Side-chain preferences of a nanobody against bacterial glutamate 5-kinase

A largely helical surface that mixes small alanines and larger hydrophobic residues with charged and amide groups poses a problem of balance: a binder must cover nonpolar area without stranding polar atoms away from water. Bacterial glutamate 5-kinase offers such a site to the nanobody examined here. All structures and changes in binding are computational predictions, not experimental observations.

Target sequence: MNTQKAKRIVVKVGSSLVTNNGEGLDRAAIGMWAEQMAALLASGHEVLMVSSGAIAEGMQRLGWSKRPTEIHQLQAAAAVGQMGLVQVYESCFARFNLRSAQVLLTNADLAHAERNANAKATLDTLLKLGVVPIINENDTVVTDEIKFGDNDSLAALVTNLIHADLLVILTDQGGLFTADPRQDASATLLSDATAGDPALEKMAGGAASELSKGGMLTKVLAAKVAAQTGAATVIASGREPQVLTRLMSGEKIGTCLTAA

Starting nanobody: EVQLLESGGGEVQPGGSLRLSCAASGFTFSQNLMSWYRQAPGKQREWVSTITVSGGTVYAESVKGRFTISRDNAKNTLYLQMSSLRAEDTAVYYCAKFIFGFGGRAGDGFAYWGQGTLVTVKP

Predicted starting complex, target first:
Amino acid sequence: MNTQKAKRIVVKVGSSLVTNNGEGLDRAAIGMWAEQMAALLASGHEVLMVSSGAIAEGMQRLGWSKRPTEIHQLQAAAAVGQMGLVQVYESCFARFNLRSAQVLLTNADLAHAERNANAKATLDTLLKLGVVPIINENDTVVTDEIKFGDNDSLAALVTNLIHADLLVILTDQGGLFTADPRQDASATLLSDATAGDPALEKMAGGAASELSKGGMLTKVLAAKVAAQTGAATVIASGREPQVLTRLMSGEKIGTCLTAA
Amino acid sequence: EVQLLESGGGEVQPGGSLRLSCAASGFTFSQNLMSWYRQAPGKQREWVSTITVSGGTVYAESVKGRFTISRDNAKNTLYLQMSSLRAEDTAVYYCAKFIFGFGGRAGDGFAYWGQGTLVTVKP
Repeated sequence: MNTQKAKRIVVKVGSSLVTNNGEGLDRAAIGMWAEQMAALLASGHEVLMVSSGAIAEGMQRLGWSKRPTEIHQLQAAAAVGQMGLVQVYESCFARFNLRSAQVLLTNADLAHAERNANAKATLDTLLKLGVVPIINENDTVVTDEIKFGDNDSLAALVTNLIHADLLVILTDQGGLFTADPRQDASATLLSDATAGDPALEKMAGGAASELSKGGMLTKVLAAKVAAQTGAATVIASGREPQVLTRLMSGEKIGTCLTAA
Repeated sequence: EVQLLESGGGEVQPGGSLRLSCAASGFTFSQNLMSWYRQAPGKQREWVSTITVSGGTVYAESVKGRFTISRDNAKNTLYLQMSSLRAEDTAVYYCAKFIFGFGGRAGDGFAYWGQGTLVTVKP
């Protein structure tokens, strides 16, 4: 996939990036991503964001130092935190004269034919208006996503829904390595592969990768799902300077997983 | 009042170079994305390049490797260094302050343009 020719781009950011590893919302990082998205819009791309971090932000706003085990406490924290996320995203995007829109979805919404069609029509309309939709899980009505803790699956399903050309997963790692580079000095960054190749799941599912929240396995699986409608997926560090604008200019950063 | 004043256009032979400038006033230049657009006779205005507040740059495929956008925040000036010029680069070049939506008019009505500067590349 030539990233410069992508019309519709889904950008997913994980909770560790959004919350700066739990230290509170990283306004500087969110601002840098918003600036880059503004540049993509100016160049004619349509851009949509899938975000995480509502529970962590809610816990901080509630003064909770430990993650609660009761599901309704997690749902309450997510509701509180979503208010904070929306305020920060709106503030950061407004600095670049961007309009953003909060969209809350569940896997059940996307599996239901009428709700799927309504979600698609709404997102298509927002994108054509030059509005950046910011999507998160609707945690107040869903329990399974709260327990499993990431939005990589949601980002892939949204990619399918709107027939996006590119899914960019911003993470705290540089991409998919052939083995865990913290445990294997021979590990190398995999720059290109085919989404759905069974070897990718083995690379992502190594013993060290099993210990990380969300992990590289969920990103490899998300790429496989995104490929079902022809999208390529890029996995790259969200801490990389100008990562989105450099990717869109054709620079090879991170791991690119193409559709077969 | 936002003002954008382009200069530096002119006639040049194929393979030649030009540097365009855009003097900006009426807004905080250093806190805004800036873009170059161009319009060839009888064609729609097309995007050329954007530079972000942090210095990130993006280029249209047709100019990548030949054009360089830059900014001088102390002088409130945007630049476009054009090299290896071709006949198809002949156009009026416009400096633009950040554009939303469908050509800058969709719902938010937000687009500011300069008067433009003509670049002519001789056959």

Numbering is sequential along each chain, not by an antibody scheme. Every mutation is in the binder, and each variant is compared with the parent sequence, meaning the best design up to that point.

Val53Asn in CDR2 with Gly103Arg in CDR3 is predicted to improve binding greatly. Position 53 trades a backbone hydrogen bond to target Glu35 for packing against it, while binder Thr52 gains a hydrogen bond to that glutamate. Where Gly103 had no lasting contact, arginine rests against target Leu129 and pairs its backbone with that of Gly130. Either mutation could account for the gain, and both are carried forward.

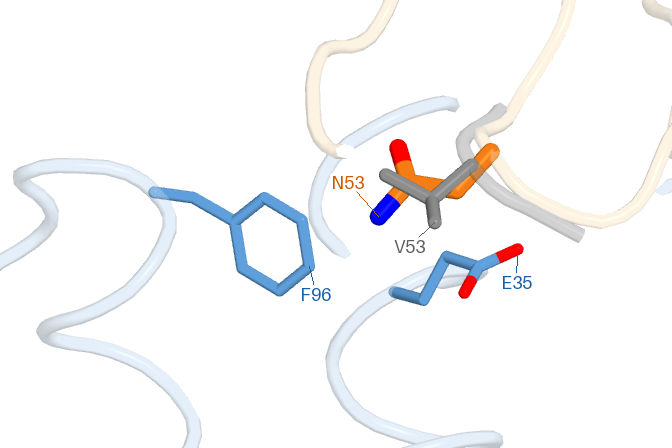
Val53Asn beside target Glu35 and Phe96, with the old side chain gray, the new one orange and target residues blue. Dashes in these pictures mark polar contacts in a single prediction; the text goes by what most predictions agree on, which may be fewer bonds.

Thr52Lys in CDR2 with Phe102Glu in CDR3 is far inferior by the score and is discarded. In the parent sequence, Thr52 bonds to and lies against target Glu35, and the Phe102 backbone bonds to target Arg99. The new charges look complementary to those partners, but the variant has no reliable bound structure to show what goes amiss.

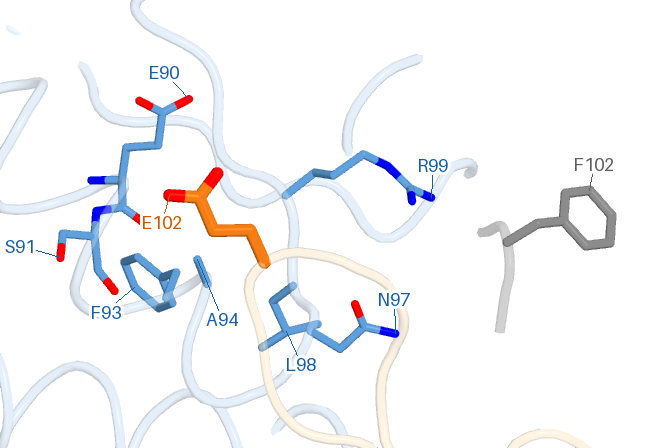
Phe102Glu, overlaid on the parent pose, near target Asn97, Leu98 and Arg99.

Gly56Leu in CDR2 is superior by the score and is retained. Glycine only grazes target Gln242 and Thr245, whereas leucine lies against Glu35, Gln36 and Gln242. It probably fills space along the carbon portions of these polar side chains, although contacts elsewhere also rearrange.

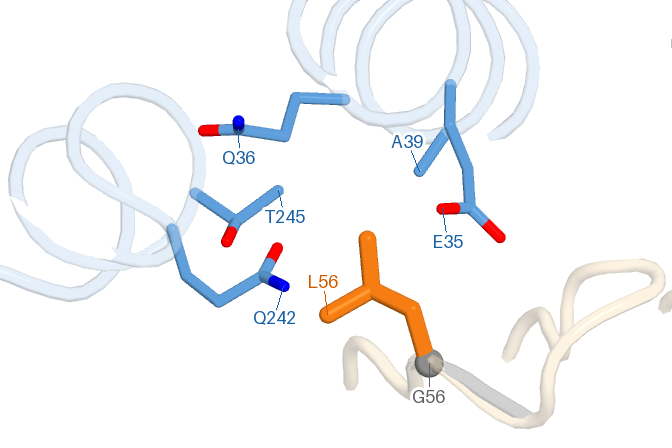
Gly56Leu among target Glu35, Gln36 and Gln242, with the old binder overlaid on the new pose.

The CDR3 pair Phe98Val and Phe100Met is predicted to improve binding. Valine keeps the contact with target Ala42 using less bulk, and the flexible methionine reaches beyond target Leu98 to Ala38, Leu41 and Asn97. Broader coverage of this mostly hydrophobic patch may help, but the two effects are not separated. Both enter the parent sequence.

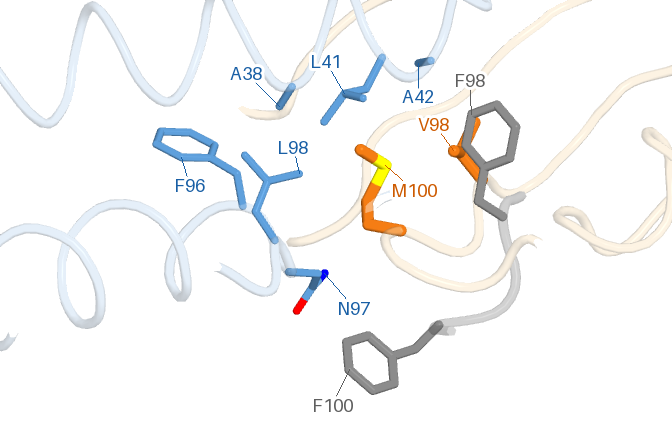
Phe98Val and Phe100Met near target Ala38, Leu41, Ala42 and Leu98, with the old binder overlaid on the new pose.

Leu56Lys with Gly101Leu in CDR3 is predicted to impair binding severely, and neither is kept. No dependable pose emerges. Lysine puts a charge where leucine packed, and position 101 gains bulk where glycine skimmed target Arg99, Leu129 and Gly130, so either could be responsible.

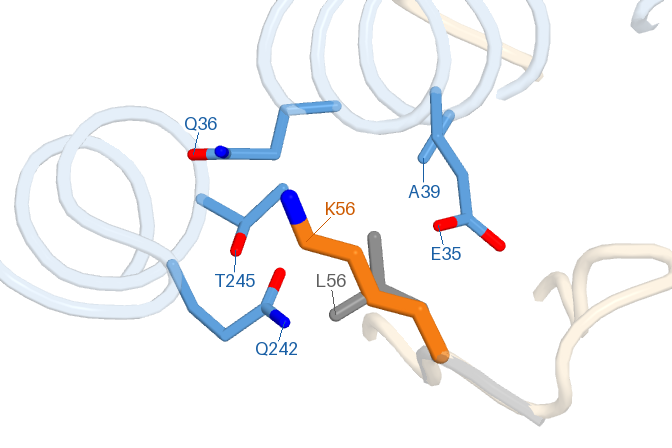
Leu56Lys, overlaid on the parent pose, near target Glu35, Gln36 and Gln242.

Thr50Gln in CDR2 is far inferior by the score, so threonine stays. The short threonine sits against target Ala42. The variant cannot be placed with confidence, but a longer polar side chain plausibly lacks room so close to the helix.

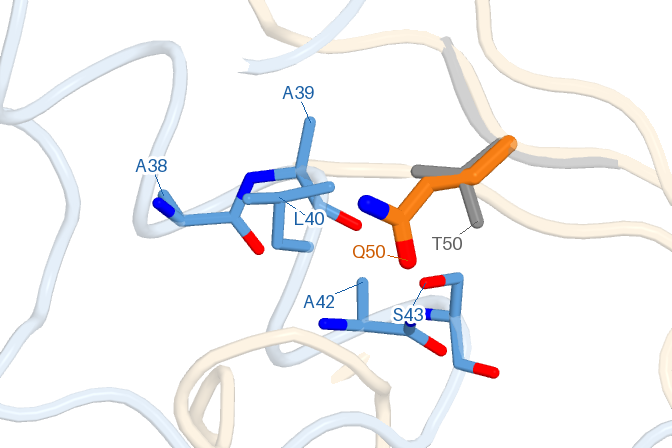
Thr50Gln, overlaid on the parent pose, facing target Ala39, Ala42 and Ser43.

The reversion Leu56Gly is predicted to impair binding. Packing against target Glu35, Gln36 and Gln242 dwindles to glancing contact with Gln242 and Thr245, and the binder shifts. This supports a space-filling role for the leucine, which remains.

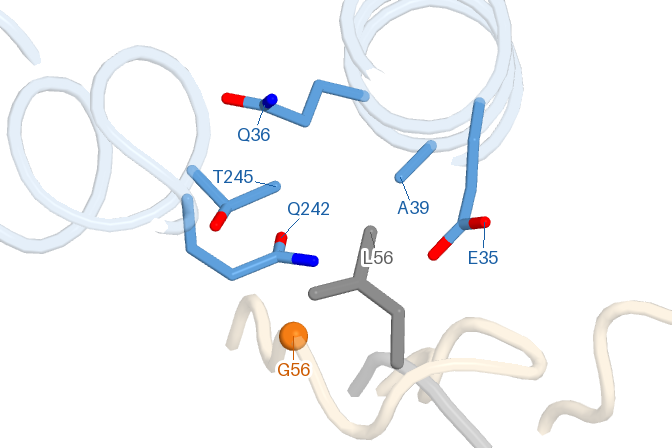
Leu56Gly beside target Glu35, Gln36, Gln242 and Thr245.

Combining Thr52Lys with Leu56Tyr gives a variant far inferior by the score, and it is set aside. Both original residues touch target Glu35, the threonine with a hydrogen bond. Larger replacements may crowd that glutamate, though there is no trustworthy pose to confirm this.

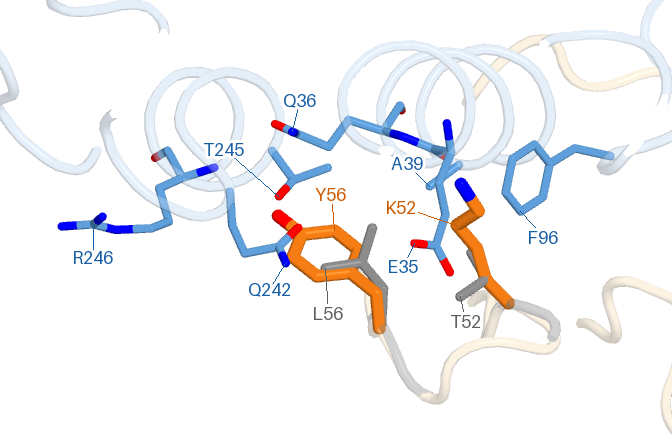
Thr52Lys and Leu56Tyr, overlaid on the parent pose, around target Glu35, Gln36 and Gln242.

Val58Ala in CDR2 is predicted to impair binding sharply and is not adopted. Valine spans target Ala39 and Thr245, which lie on separate helices. Losing its two methyl groups probably removes that bridge, and the binder's placement becomes uncertain.

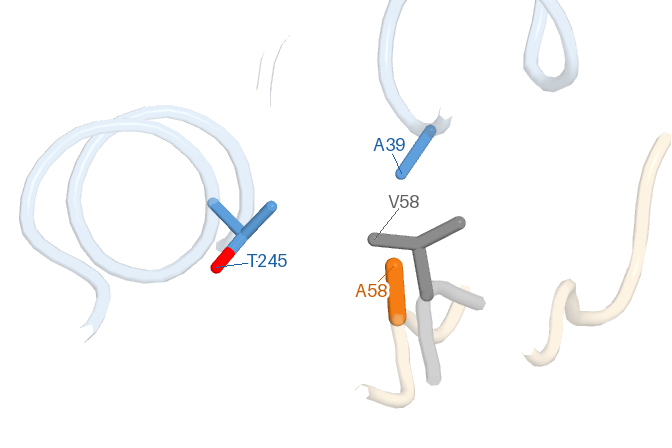
Val58Ala beside target Ala39 and Thr245.

Tyr59Arg in CDR2 with Gly101Asn is superior by the score, and both join the parent sequence. Position 59 has no persistent target contact before or after. Asn101 brushes target Asn97 and Leu129, much as glycine brushed Arg99, Leu129 and Gly130. These contacts do not explain the gain.

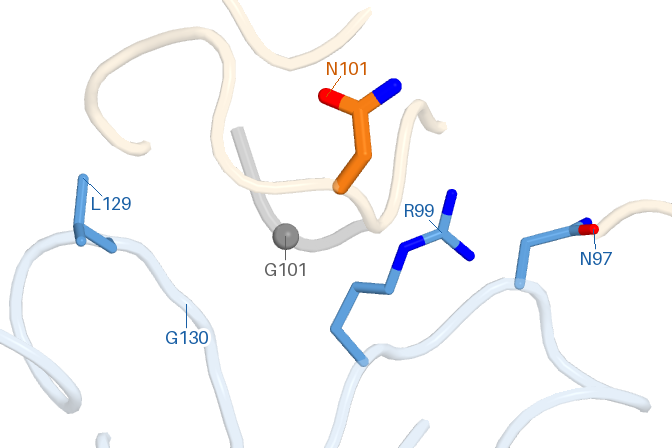
Gly101Asn near target Asn97, Arg99, Leu129 and Gly130.

The CDR2 pair Gly55Tyr and Leu56Asn is far inferior by the score and is dropped. Tyrosine finds no steady partner where glycine grazed target Glu35. Asn56 adds hydrogen bonds to target Glu35 and Gln242 but gives up leucine's packing against Thr245. Elsewhere, binder Gln31 and Asn32 lose hydrogen bonds to target Asn97, as does binder Asn53 to the backbone of target Arg95. The new bonds apparently do not repay these losses.

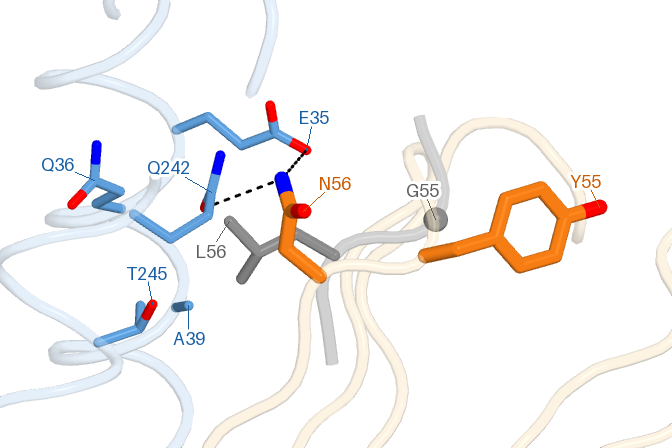
Gly55Tyr and Leu56Asn near target Glu35, Gln242 and Thr245.

Leu33Tyr in CDR1 with Asn53Arg is predicted to impair binding, leaving the parent sequence unchanged. Position 33 keeps target Ala38 but exchanges Phe96 for Ala42. Arg53 preserves the bond to target Arg95 and adds one to Asn97, yet it too leaves Phe96. Binder Gln31 and Asn32 lose their bonds to Asn97, suggesting that CDR1 is disturbed.

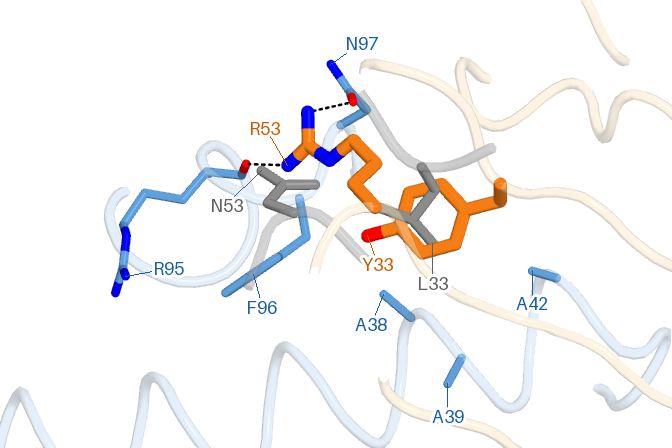
Leu33Tyr and Asn53Arg near target Ala38, Arg95, Phe96 and Asn97.

Met100Phe with Phe102Gly is superior by the score, and both are kept. Phe100 covers target Ala38, Leu41, Ala42 and Leu98 as methionine did, though it misses Asn97. Gly102 makes a main-chain hydrogen bond with the backbone of target Leu129, which phenylalanine hardly reached. Glycine's flexibility may let the loop settle closer, but its share of the gain is not isolated.

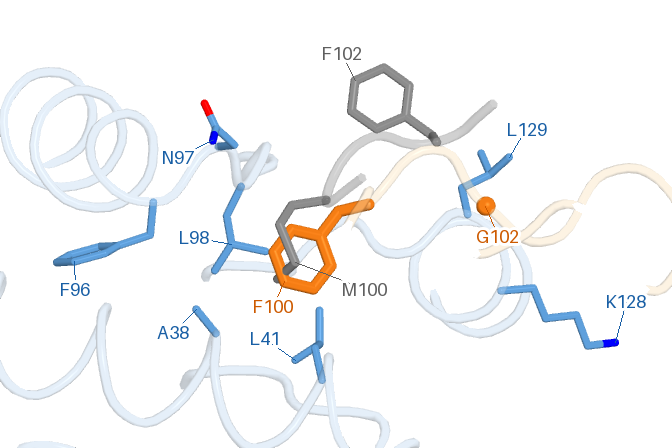
Met100Phe and Phe102Gly near target Ala38, Leu41, Leu98 and Leu129.

Together, Leu56Gln and Val58Gly are predicted to impair binding greatly and are rejected. No credible complex results. Glycine cannot span target Ala39 and Thr245 as valine does, echoing Val58Ala, and a polar replacement for leucine beside target Gln242 may add to the cost.

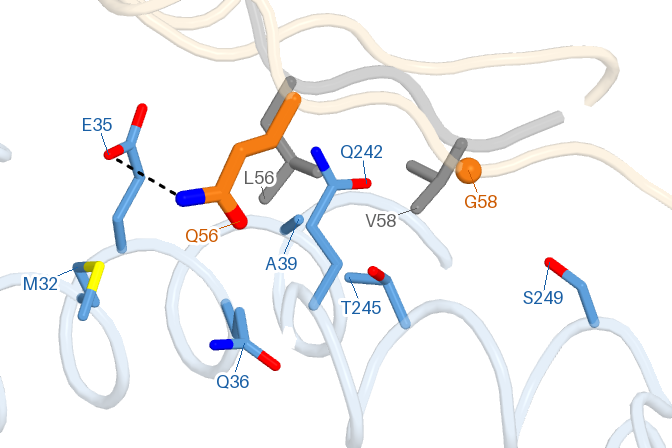
Leu56Gln and Val58Gly near target Glu35, Ala39, Gln242 and Thr245.

Leu33Phe with Phe110Leu in CDR3 is inferior by the score and is not retained. Neither residue at 110 engages the target steadily. Phe33 meets target Ala38 and Phe96 as leucine does, but the hydrogen bonds from binder Gln31, Asn32 and Asn53 disappear, perhaps because the ring displaces its neighbors.

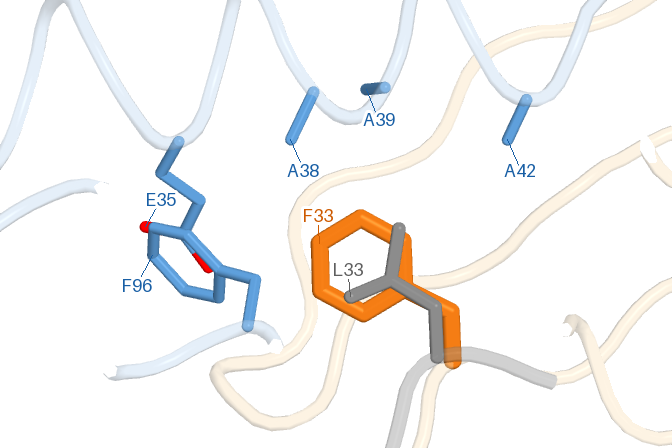
Leu33Phe beside target Ala38 and Phe96.

The CDR1 pair Gln31Asp and Leu33Phe is far inferior by the score. Phe33 adds contact with target Ala39, but Asp31 only skims target Asn97, to which the glutamine's backbone was bonded. The bonds from binder Asn32 and Asn53 again vanish. The larger drop hints that aspartate carries its own penalty, and neither mutation is kept.

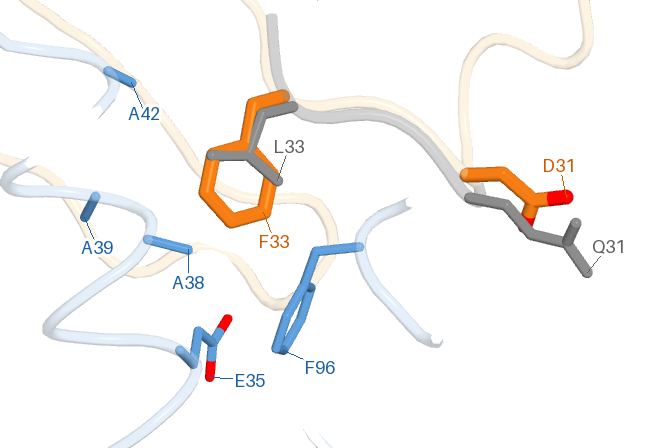
Gln31Asp and Leu33Phe with target Ala38, Ala39 and Phe96.

The best design is therefore the one produced by Met100Phe and Phe102Gly. It is far superior to the start by the score, and its interface is confidently predicted. It carries Val53Asn, Gly56Leu, Tyr59Arg, Phe98Val, Gly101Asn, Phe102Gly and Gly103Arg, with position 100 back at its original phenylalanine.

Final sequence: EVQLLESGGGEVQPGGSLRLSCAASGFTFSQNLMSWYRQAPGKQREWVSTITNSGLTVRAESVKGRFTISRDNAKNTLYLQMSSLRAEDTAVYYCAKVIFNGRGRAGDGFAYWGQGTLVTVKP

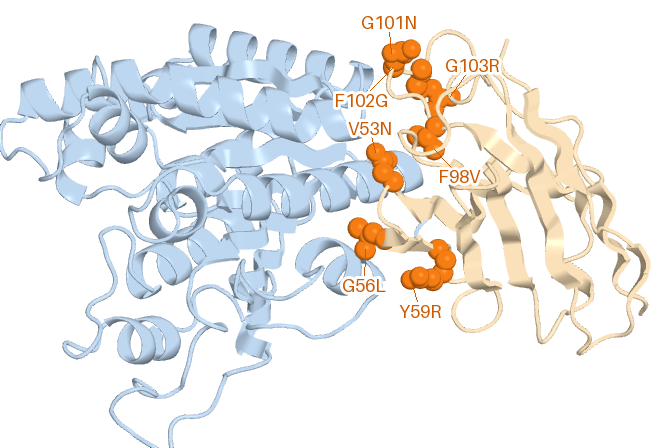
The final complex, with the target pale blue, the binder pale orange and side chains that differ from the start as orange spheres.

The predictions favor compact side chains against the target helix bearing Ala38, Ala39 and Ala42, supplied by binder Leu33, Thr50, Val58 and Val98. A larger hydrophobic residue at 100 covers target Leu41 and Leu98, and leucine at 56 fills the space beside target Gln36 and Gln242. Single mutations support Thr50, Leu56 and Val58 most directly.

Around this core, the favored hydrogen bonds come from neutral binder residues: Thr52 and Ser54 to target Glu35, Gln31 and Asn32 to target Asn97, and Asn53 and Gly102 to the backbones of target Arg95 and Leu129. The predictions disfavor glutamine at 50, glycine at 56 and a smaller residue at 58. On the weaker evidence of paired mutations, they also disfavor aspartate at 31, aromatic rings at 33, lysine at 52, and polar or charged replacements at 56.